# Reading a Greasy, Charge-Dotted Surface: An Antibody Against an AlpA-Family Regulator

The target is a transcriptional regulator of the AlpA family from Succinatimonas hippei. Its site poses a mixed chemical problem: aromatic and aliphatic side chains lie among lysines, arginines and glutamates, and part of the surface is a loop at the chain's end. A binder must cover the greasy parts while giving the charges suitable partners. The structures and binding effects described here are all computed; none has been measured.

Target sequence: MPKEKLLRPKQTAEMLGCGVSTLWRWVKTLDNFPQPKKISSKITVWKESDLLSWIEQKFSKDEFHA

Starting antibody, heavy and light variable domains: VH: QVQLQESGPGLVKPSETLSLTCTVSGGSISNSYYSWGWIRQPPGKGLEWIGSILYTGSTDYNPSLKSRVTISVDTSKNQFSLKMNSMTAADTAVYYCARELTLNLGDGVPLNLGGSVYWGQGTLVTVSS VL: QSALTQPPSVSGAPGQRVAISCTGSSADDGSIHLFHWYQQLPRTAPKLLIYGSSNRPSGVPDRFSGSQSGTSASLVITGLQPEDEADYFCQSVDLRLRVSVFGTGTKVTVL

The two are predicted to dock like this:
Amino acid sequence: MPKEKLLRPKQTAEMLGCGVSTLWRWVKTLDNFPQPKKISSKITVWKESDLLSWIEQKFSKDEFHA
Amino acid sequence: QVQLQESGPGLVKPSETLSLTCTVSGGSISNSYYSWGWIRQPPGKGLEWIGSILYTGSTDYNPSLKSRVTISVDTSKNQFSLKMNSMTAADTAVYYCARELTLNLGDGVPLNLGGSVYWGQGTLVTVSS
Amino acid sequence: QSALTQPPSVSGAPGQRVAISCTGSSADDGSIHLFHWYQQLPRTAPKLLIYGSSNRPSGVPDRFSGSQSGTSASLVITGLQPEDEADYFCQSVDLRLRVSVFGTGTKVTVL
């Protein structure tokens, strides 16, 4: 069965191939970029499924580099 | 028009190291948009992804090969290379270099999608005593 | 290491429809896989035919279509033509792990 993965900021940046500072900039600046969730005052996570859905939306915008 | 060409020895002795180079022409390897890959195909058999590299030197490897594979880039020569240690007869294959599809996530950051669009012609490497 | 499973061969007469399955060997743990398809003529490098499960590169006829269901993908060729006789390979990419796996390959024969 599929299971939901929760990613901390460093893990999210690694998945996207960017730095953590870039990740936080994207949270603030990109339309529709997946927003993290605070599960406590010290812990912020992304749902892996939200990140993958955002990547899939970019396919429909045809932003490929061949 | 970008073109890729593999070069290196066609014959390697067992236990020795394979060293192949892919020369890119008609385009620059120093482009942050593109990912570069190595794929092999044993004669009459299927394809196997070996690994991929960005011009910065960042790599991803096939986990089953990772312990003996190194991929590197030389931007001054517009080339990227494959080294594979401890060659055996099972490593006899046609080796291809390729440019892989990427997706722009934002700010020019590429995500390698794994689809190989431009391929070299391939070079047969035979592992034999 | 584990290749995706494809039928070794399929055949059809000109004008017919053939389908090629591409199946993973184990259940995915929630990762999205991208599927690509390649056509390979004898003694040539593979050619990208379908990317991102269902998208055709410029120049690929619309009689080639791809689809995905879970960890399986399918390539369909309608209006089969003699030049479609080739080997076809799928490729699955796990975007989370950044790992790519190819299928075992399918020979399409046009009767």
């Amino acid at each position: 069965m599929p299971k939901e993965k929760l990613l901390r900021p460093k893990q999210t940046a690694e998945m996207l191939g960017c730095g953590v500072s870039t990740l936080w900039r994207w949270v603030k600046t990109l339309d529709n970029f997946p927003q993290p969730k605070k599960i406590s005052s010290k812990i912020t996570v992304w749902k892996e499924s939200d990140l993958l859905s955002w990547i899939e939306q970019k396919f429909s915008k045809d932003e490929f580099h061949a | 028009q970008v073109q890729l060409q593999e070069s290196g020895p066609g014959l390697v002795k067992p236990s020795e190291t394979l060293s192949l180079t892919c020369t890119v022409s008609g385009g620059s390897i120093s482009n942050s948009y593109y990912s570069w890959g190595w794929i092999r195909q044993p004669p009459g058999k299927g394809l196997e992804w070996i690994g991929s590299i960005l011009y910065t030197g960042s790599t991803d490897y096939n986990p089953s090969l990772k312990s003996r594979v190194t991929i590197s880039v030389d931007t001054s020569k517009n080339q990227f290379s494959l080294k594979m240690n401890s060659m055996t007869a099972a490593d006899t294959a046609v080796y291809y270099c390729a440019r892989e599809l990427t997706l722009n996530l934002g700010d020019g950051v590429p995500l390698n999608l794994g689809g190989s669009v431009y391929w070299g012609q391939g070079t047969l490497v035979t592992v034999s005593s | 290491q584990s290749a995706l499973t494809q039928p070794p061969s399929v055949s059809g007469a000109p004008g017919q429809r053939v389908a090629i399955s591409c199946t993973g060997s184990s259940a995915d743990d929630g990762s999205i896989h991208l599927f690509h398809w390649y056509q390979q003529l004898p003694r040539t490098a593979p050619k990208l035919l379908i990317y991102g499960s269902s998208n055709r590169p410029s120049g690929v006829p619309d009689r080639f279509s791809g689809s995905q269901s879970g960890t399986s993908a399918s390539l369909v060729i309608t209006g089969l033509q003699p030049e479609d006789e080739a080997d076809y390979f799928c490729q699955s990419v796990d975007l989370r792990l950044r790992v790519s796996v190819f299928g075992t390959g399918t020979k399409v024969t046009v009767l």

Residues are numbered sequentially along each chain, not by an antibody scheme.

## The starting contacts

Heavy CDR-H3 supplies most of the starting interface. Its L105 lies against target L16, W26 and W54, L103 covers I55, K58, E63 and F64, and L113 meets F59 and F64. Heavy D107 forms a salt bridge with target R25. On the light chain, I32 and L34 meet L52 and F59, while R96 pairs with E48 despite having K5, another positive charge, close by. This design is the first parent.

## Light CDR-L1 against the target's L52

Trial 1 makes one substitution, light I32L. In the parent, I32 in CDR-L1 rests on target L52. The change is predicted to be neutral, and the parent stays. L32 still covers L52 and also reaches E48, while a few heavy-chain contacts with W26 and A66 disappear. Leucine and isoleucine are equally greasy and alike in size, which probably explains the small effect.

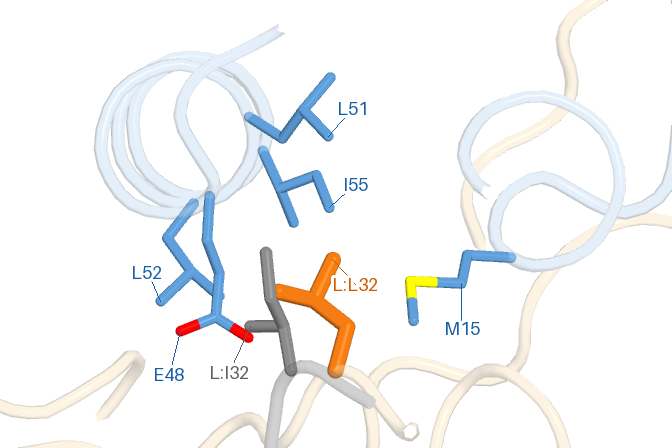
Close-up of light I32L, with the old side chain in gray, the new one in orange and target residues M15, E48, L51, L52 and I55 in blue. Only one of the repeated predictions is pictured each time, with dashes for its possible hydrogen bonds; a bond that most other predictions lack is treated as absent in the text.

Trial 2 combines heavy L101K/G115T with light I32L. Heavy L101 touches target F64 and A66, G115 has no steady contact, and light I32 meets L52. Together the substitutions are predicted to be tolerated, with no real gain, so the parent is kept. The antibody shifts on the target: K101 now lies against F59, T115 against F64, and L32 against M15, E48 and L52. Contacts with H65 are lost as others form, so gains and losses may roughly cancel.

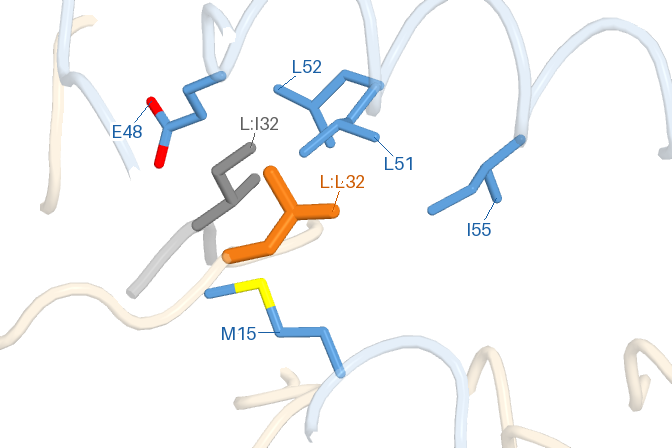
Close-up of light I32L from the triple substitution, with target residues M15, E48, L51, L52 and I55.

## The leucines of heavy CDR-H3

Trial 3 pairs heavy L103A with G106S. L103 spans target I55, K58, E63 and F64, whereas G106 only grazes W26. The pair is predicted to be deleterious, and the parent remains. The model finds no reliable placement for this variant, so its new contacts cannot be read. Alanine's much smaller side chain probably covers less of the greasy surface, but the trial cannot separate that from the effect of G106S.

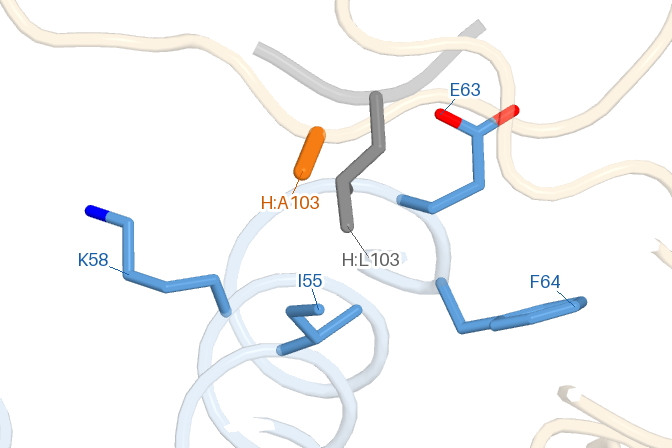
Close-up of heavy L103A, with target residues I55, K58, E63 and F64.

Trial 4 tests heavy L105Y alone. The parent's L105 sits among target L16, W26 and W54. Tyrosine here is predicted to be damaging, and the parent is unchanged. Again the modelled placement is too uncertain to interpret. Tyrosine is bulkier than leucine and carries a polar hydroxyl, either of which may suit this greasy setting poorly.

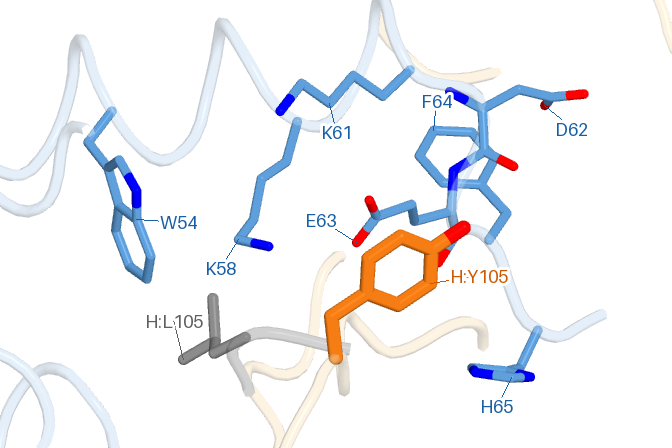
Close-up of heavy L105Y, with target residues W54, K58, K61, D62, E63, F64 and H65.

## The end of CDR-H3 and the light-chain loops

Trial 5 joins heavy V117F to light I32L/S53N. Heavy V117 touches target A66, light I32 touches L52, and light S53, in CDR-L2, has no steady contact. The combination is predicted to be beneficial and becomes the new parent. F117 stays on A66, L32 spreads over M15, E48 and L52, and N53 hydrogen-bonds to E56. Asparagine's polar amide plausibly suits that charged neighbor. Light I32L alone was neutral, but the trial does not show how the other two substitutions share the gain.

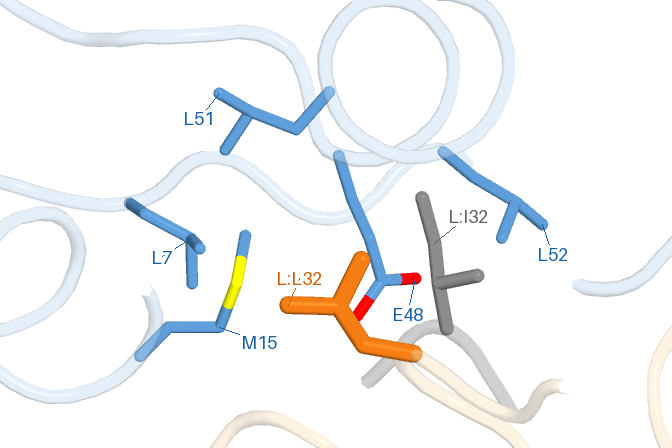
Close-up of light I32L from the triple substitution, with target residues L7, M15, E48, L51 and L52.

Trial 6 makes light D29T. D29, in CDR-L1, has no steady target contact in the parent. The substitution is predicted to be advantageous, and it is carried forward. T29 merely grazes K5, while the neighboring L32 adds a contact with L51. These small changes do not clearly explain the improvement.

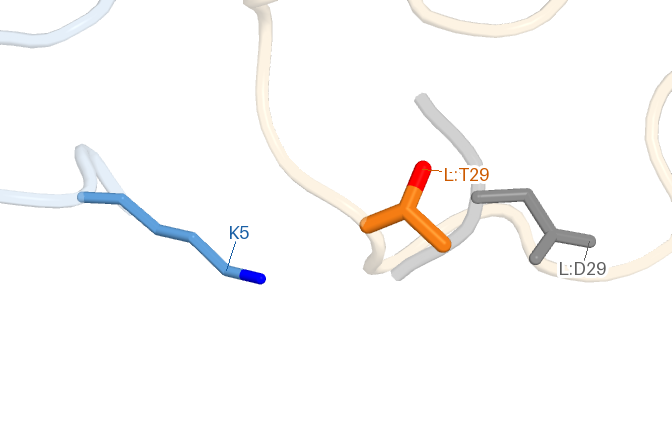
Close-up of light D29T, with target residue K5.

## The target's F59 and its terminal loop

Trial 7 combines heavy Y34M with light Y51H. Heavy Y34, in CDR-H1, meets target H65 and A66; light Y51, a framework residue, meets F59 and F64. The pair is predicted to be beneficial, and the parent now includes both. M34 and H51 keep the contacts of the tyrosines they replace, while heavy R99 regains a hydrogen bond to the backbone of A66, and heavy L101 and light H36 reach F59. Those added contacts may help, though the separate value of each substitution is unknown.

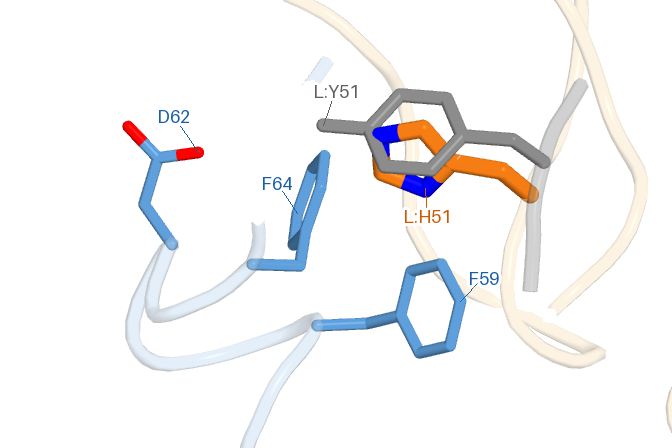
Close-up of light Y51H, with target residues F59, D62 and F64.

Trial 8 changes three heavy residues, Y33G/L111K/F117R. In the parent, Y33 rests on target H65, L111 on M15 and F117 on A66. The set is predicted to be strongly deleterious, and the parent holds. G33 and R117 have no steady contact, K111 only skims L16 and G17, and the antibody shifts. Replacing three contact-making side chains with one that is nearly absent and two that are charged probably strips away greasy contact, though no single change can be blamed.

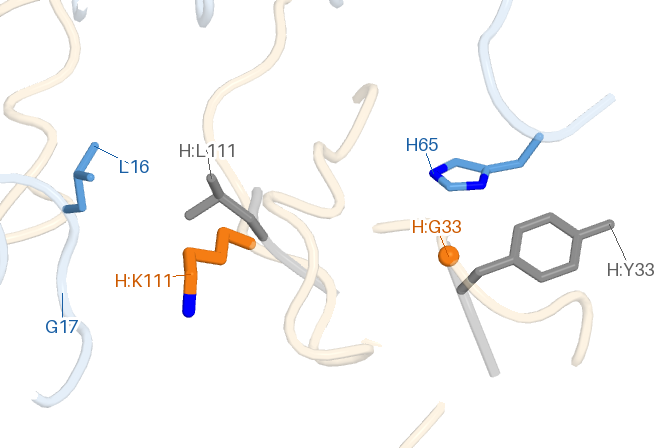
Close-up of heavy Y33G and L111K, with target residues L16, G17 and H65.

Trial 9 joins heavy Y33T/R99D to light R96K. Heavy Y33 touches target H65, and the side chain of R99 hydrogen-bonds to the backbone of A66. Light R96, in CDR-L3, lies on L7 and pairs with E48, with K5 nearby. Together they are predicted to be severely damaging; the parent stays. T33 only brushes F64 and D99 has no steady contact, but K96 keeps its salt bridge with E48, as its positive charge allows. The harm may therefore lie more with the heavy-chain changes, which are not separated here.

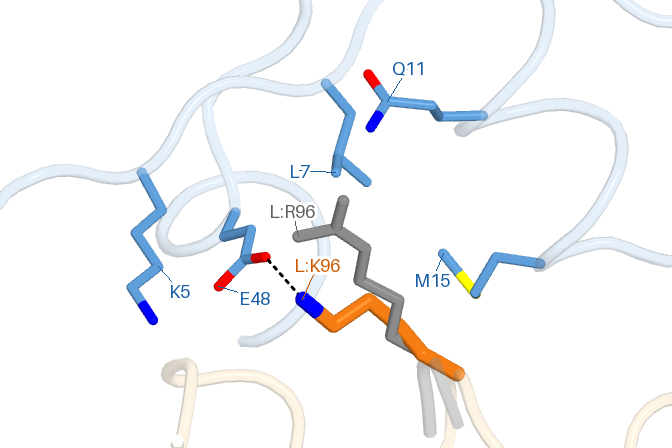
Close-up of light R96K, with target residues K5, L7, Q11, M15 and E48.

## The tryptophans and the surrounding loops

Trial 10 returns to heavy L105 with L105I. In the current parent, L105 touches target W26, L30 and W54. Isoleucine is predicted to be neutral, so the parent is retained. I105 keeps both tryptophans and exchanges L30 for L16. Unlike tyrosine at this position, isoleucine matches leucine in size and greasiness, a likely reason it is accepted.

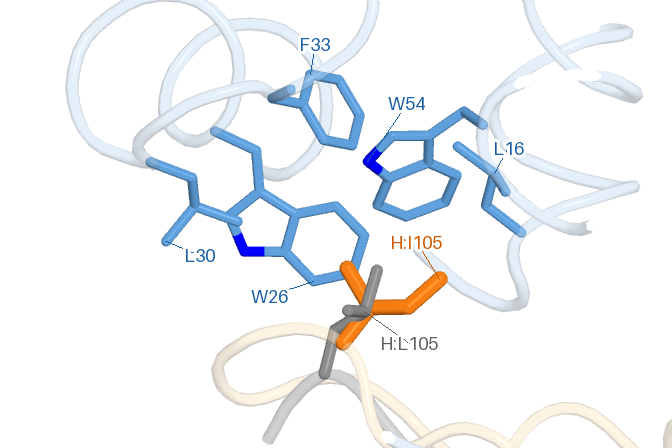
Close-up of heavy L105I, with target residues L16, W26, L30, F33 and W54.

Trial 11 makes light S31H. The backbone of S31, in CDR-L1, hydrogen-bonds to target E48. The substitution is predicted to be tolerated without improvement, and the parent does not change. H31 only grazes E48, so the bond appears to matter little to the predicted binding.

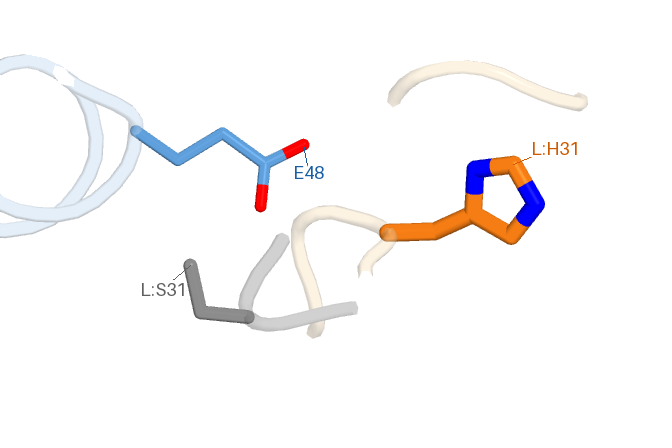
Close-up of light S31H, with target residue E48.

Trial 12 makes heavy Y33F, removing only the hydroxyl from a residue that rests on target H65. It is predicted to be neutral, and the parent carries on. F33 has no steady target contact, yet little is lost. The hydroxyl therefore seems dispensable, while the retained aromatic ring may still be useful.

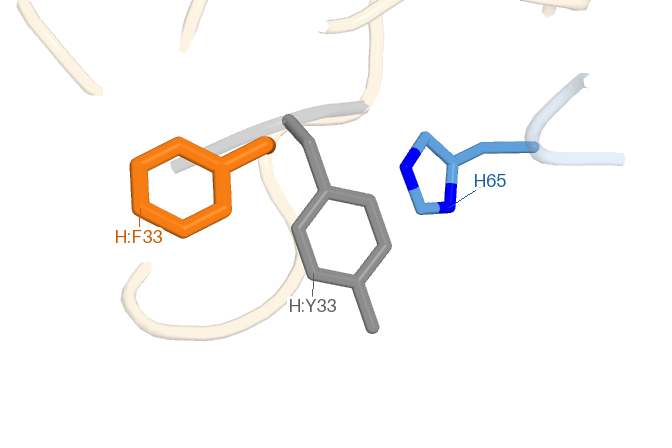
Close-up of heavy Y33F, with target residue H65.

Trial 13 makes heavy G108S, at a CDR-H3 glycine that only skims target G17, C18 and W26. This, too, is predicted to be tolerated, with no meaningful gain, and the parent stands. S108 settles more firmly against C18 and W26. Serine is small enough to fit, but the extra contact seems to add little.

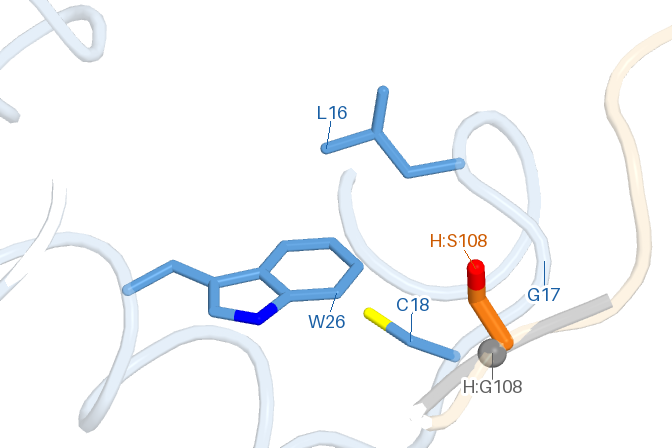
Close-up of heavy G108S, with target residues L16, G17, C18 and W26.

## CDR-H3 from D107 to Y118

Trial 14 makes heavy L113I. L113 lies on target F59. The swap is predicted to be deleterious, and the parent is kept. I113 still touches F59, while nearby L103 trades W54 for F64 and L105 trades L30 for L16. Size and greasiness barely differ, so the contacts leave the loss largely unexplained.

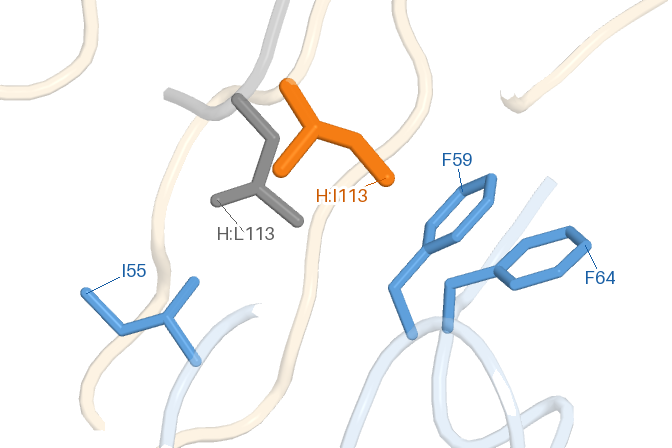
Close-up of heavy L113I, with target residues I55, F59 and F64.

Trial 15 pairs heavy Y118F with light L32I. Y118 grazes target A66; L32 covers M15, E48, L51 and L52. The pair is predicted to be damaging, leaving the parent in place. Both new residues keep their predecessors' contacts, though heavy L101 loses F59. That loss may contribute, but the trial cannot assign the harm to either substitution.

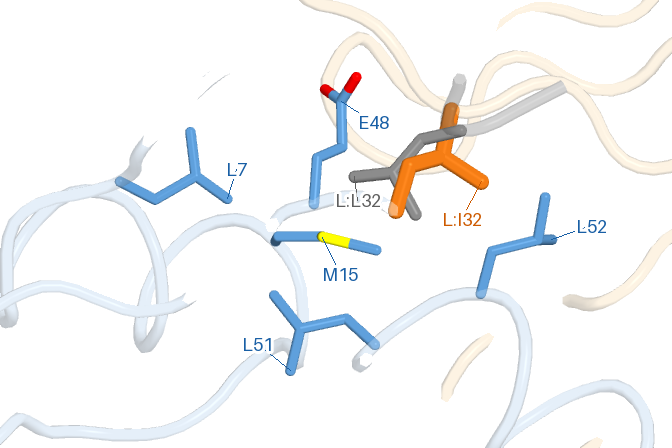
Close-up of light L32I, with target residues L7, M15, E48, L51 and L52.

Trial 16 pairs heavy D107E with Y118V. D107 forms a salt bridge with target R25, and Y118 grazes A66. The combination is predicted to be deleterious, and the parent again remains. E107 keeps the salt bridge and adds contact with T22, while V118 has no steady contact and M34 loses H65. Keeping the charge is evidently not enough here, but which substitution does the harm is unresolved.

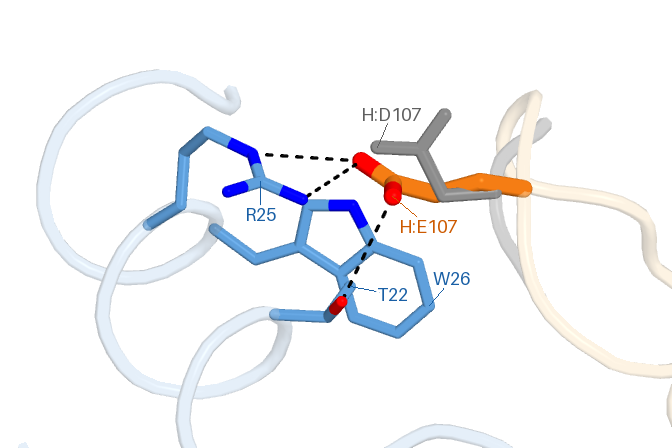
Close-up of heavy D107E, with target residues T22, R25 and W26.

## The best design and what the site wants

The best design is the parent set in trial 7. It carries heavy Y34M/V117F and light D29T/I32L/Y51H/S53N, and is predicted to bind far better than the starting antibody.

Final antibody, heavy and light variable domains: VH: QVQLQESGPGLVKPSETLSLTCTVSGGSISNSYMSWGWIRQPPGKGLEWIGSILYTGSTDYNPSLKSRVTISVDTSKNQFSLKMNSMTAADTAVYYCARELTLNLGDGVPLNLGGSFYWGQGTLVTVSS VL: QSALTQPPSVSGAPGQRVAISCTGSSADTGSLHLFHWYQQLPRTAPKLLIHGNSNRPSGVPDRFSGSQSGTSASLVITGLQPEDEADYFCQSVDLRLRVSVFGTGTKVTVL

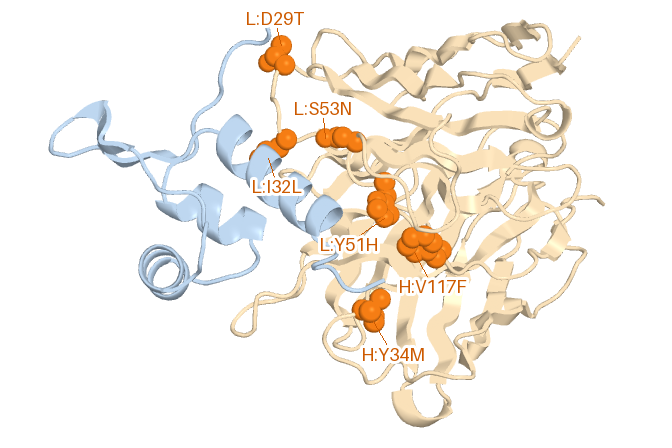
The whole final complex, with the target in pale blue, the binder in pale orange and the side chains that differ from the start as orange spheres.

The predictions favor a greasy CDR-H3 centered on heavy L103, L105 and L113. Position 105 needs an aliphatic side chain against target W26 and W54: leucine and isoleucine serve about equally, tyrosine does not. Position 113 favors leucine over even isoleucine. At 103, leucine is the safer choice, since alanine appears only in a losing pair.

Around the target's terminal loop, the favored design places heavy M34 and F117 near H65 and A66, and light H51 on F59 and F64. Heavy Y33 can become phenylalanine; glycine and threonine there appear only in strongly losing combinations, as does R99D, so they are best avoided without being individually condemned.

Charges need matching partners. Light position 96 should stay positive to face E48, and heavy D107 is the safer partner for R25. On the light chain, N53 offers E56 a polar partner, D29T helps for reasons the contacts do not show, and position 32 wants a greasy residue, with leucine favored only tentatively over isoleucine.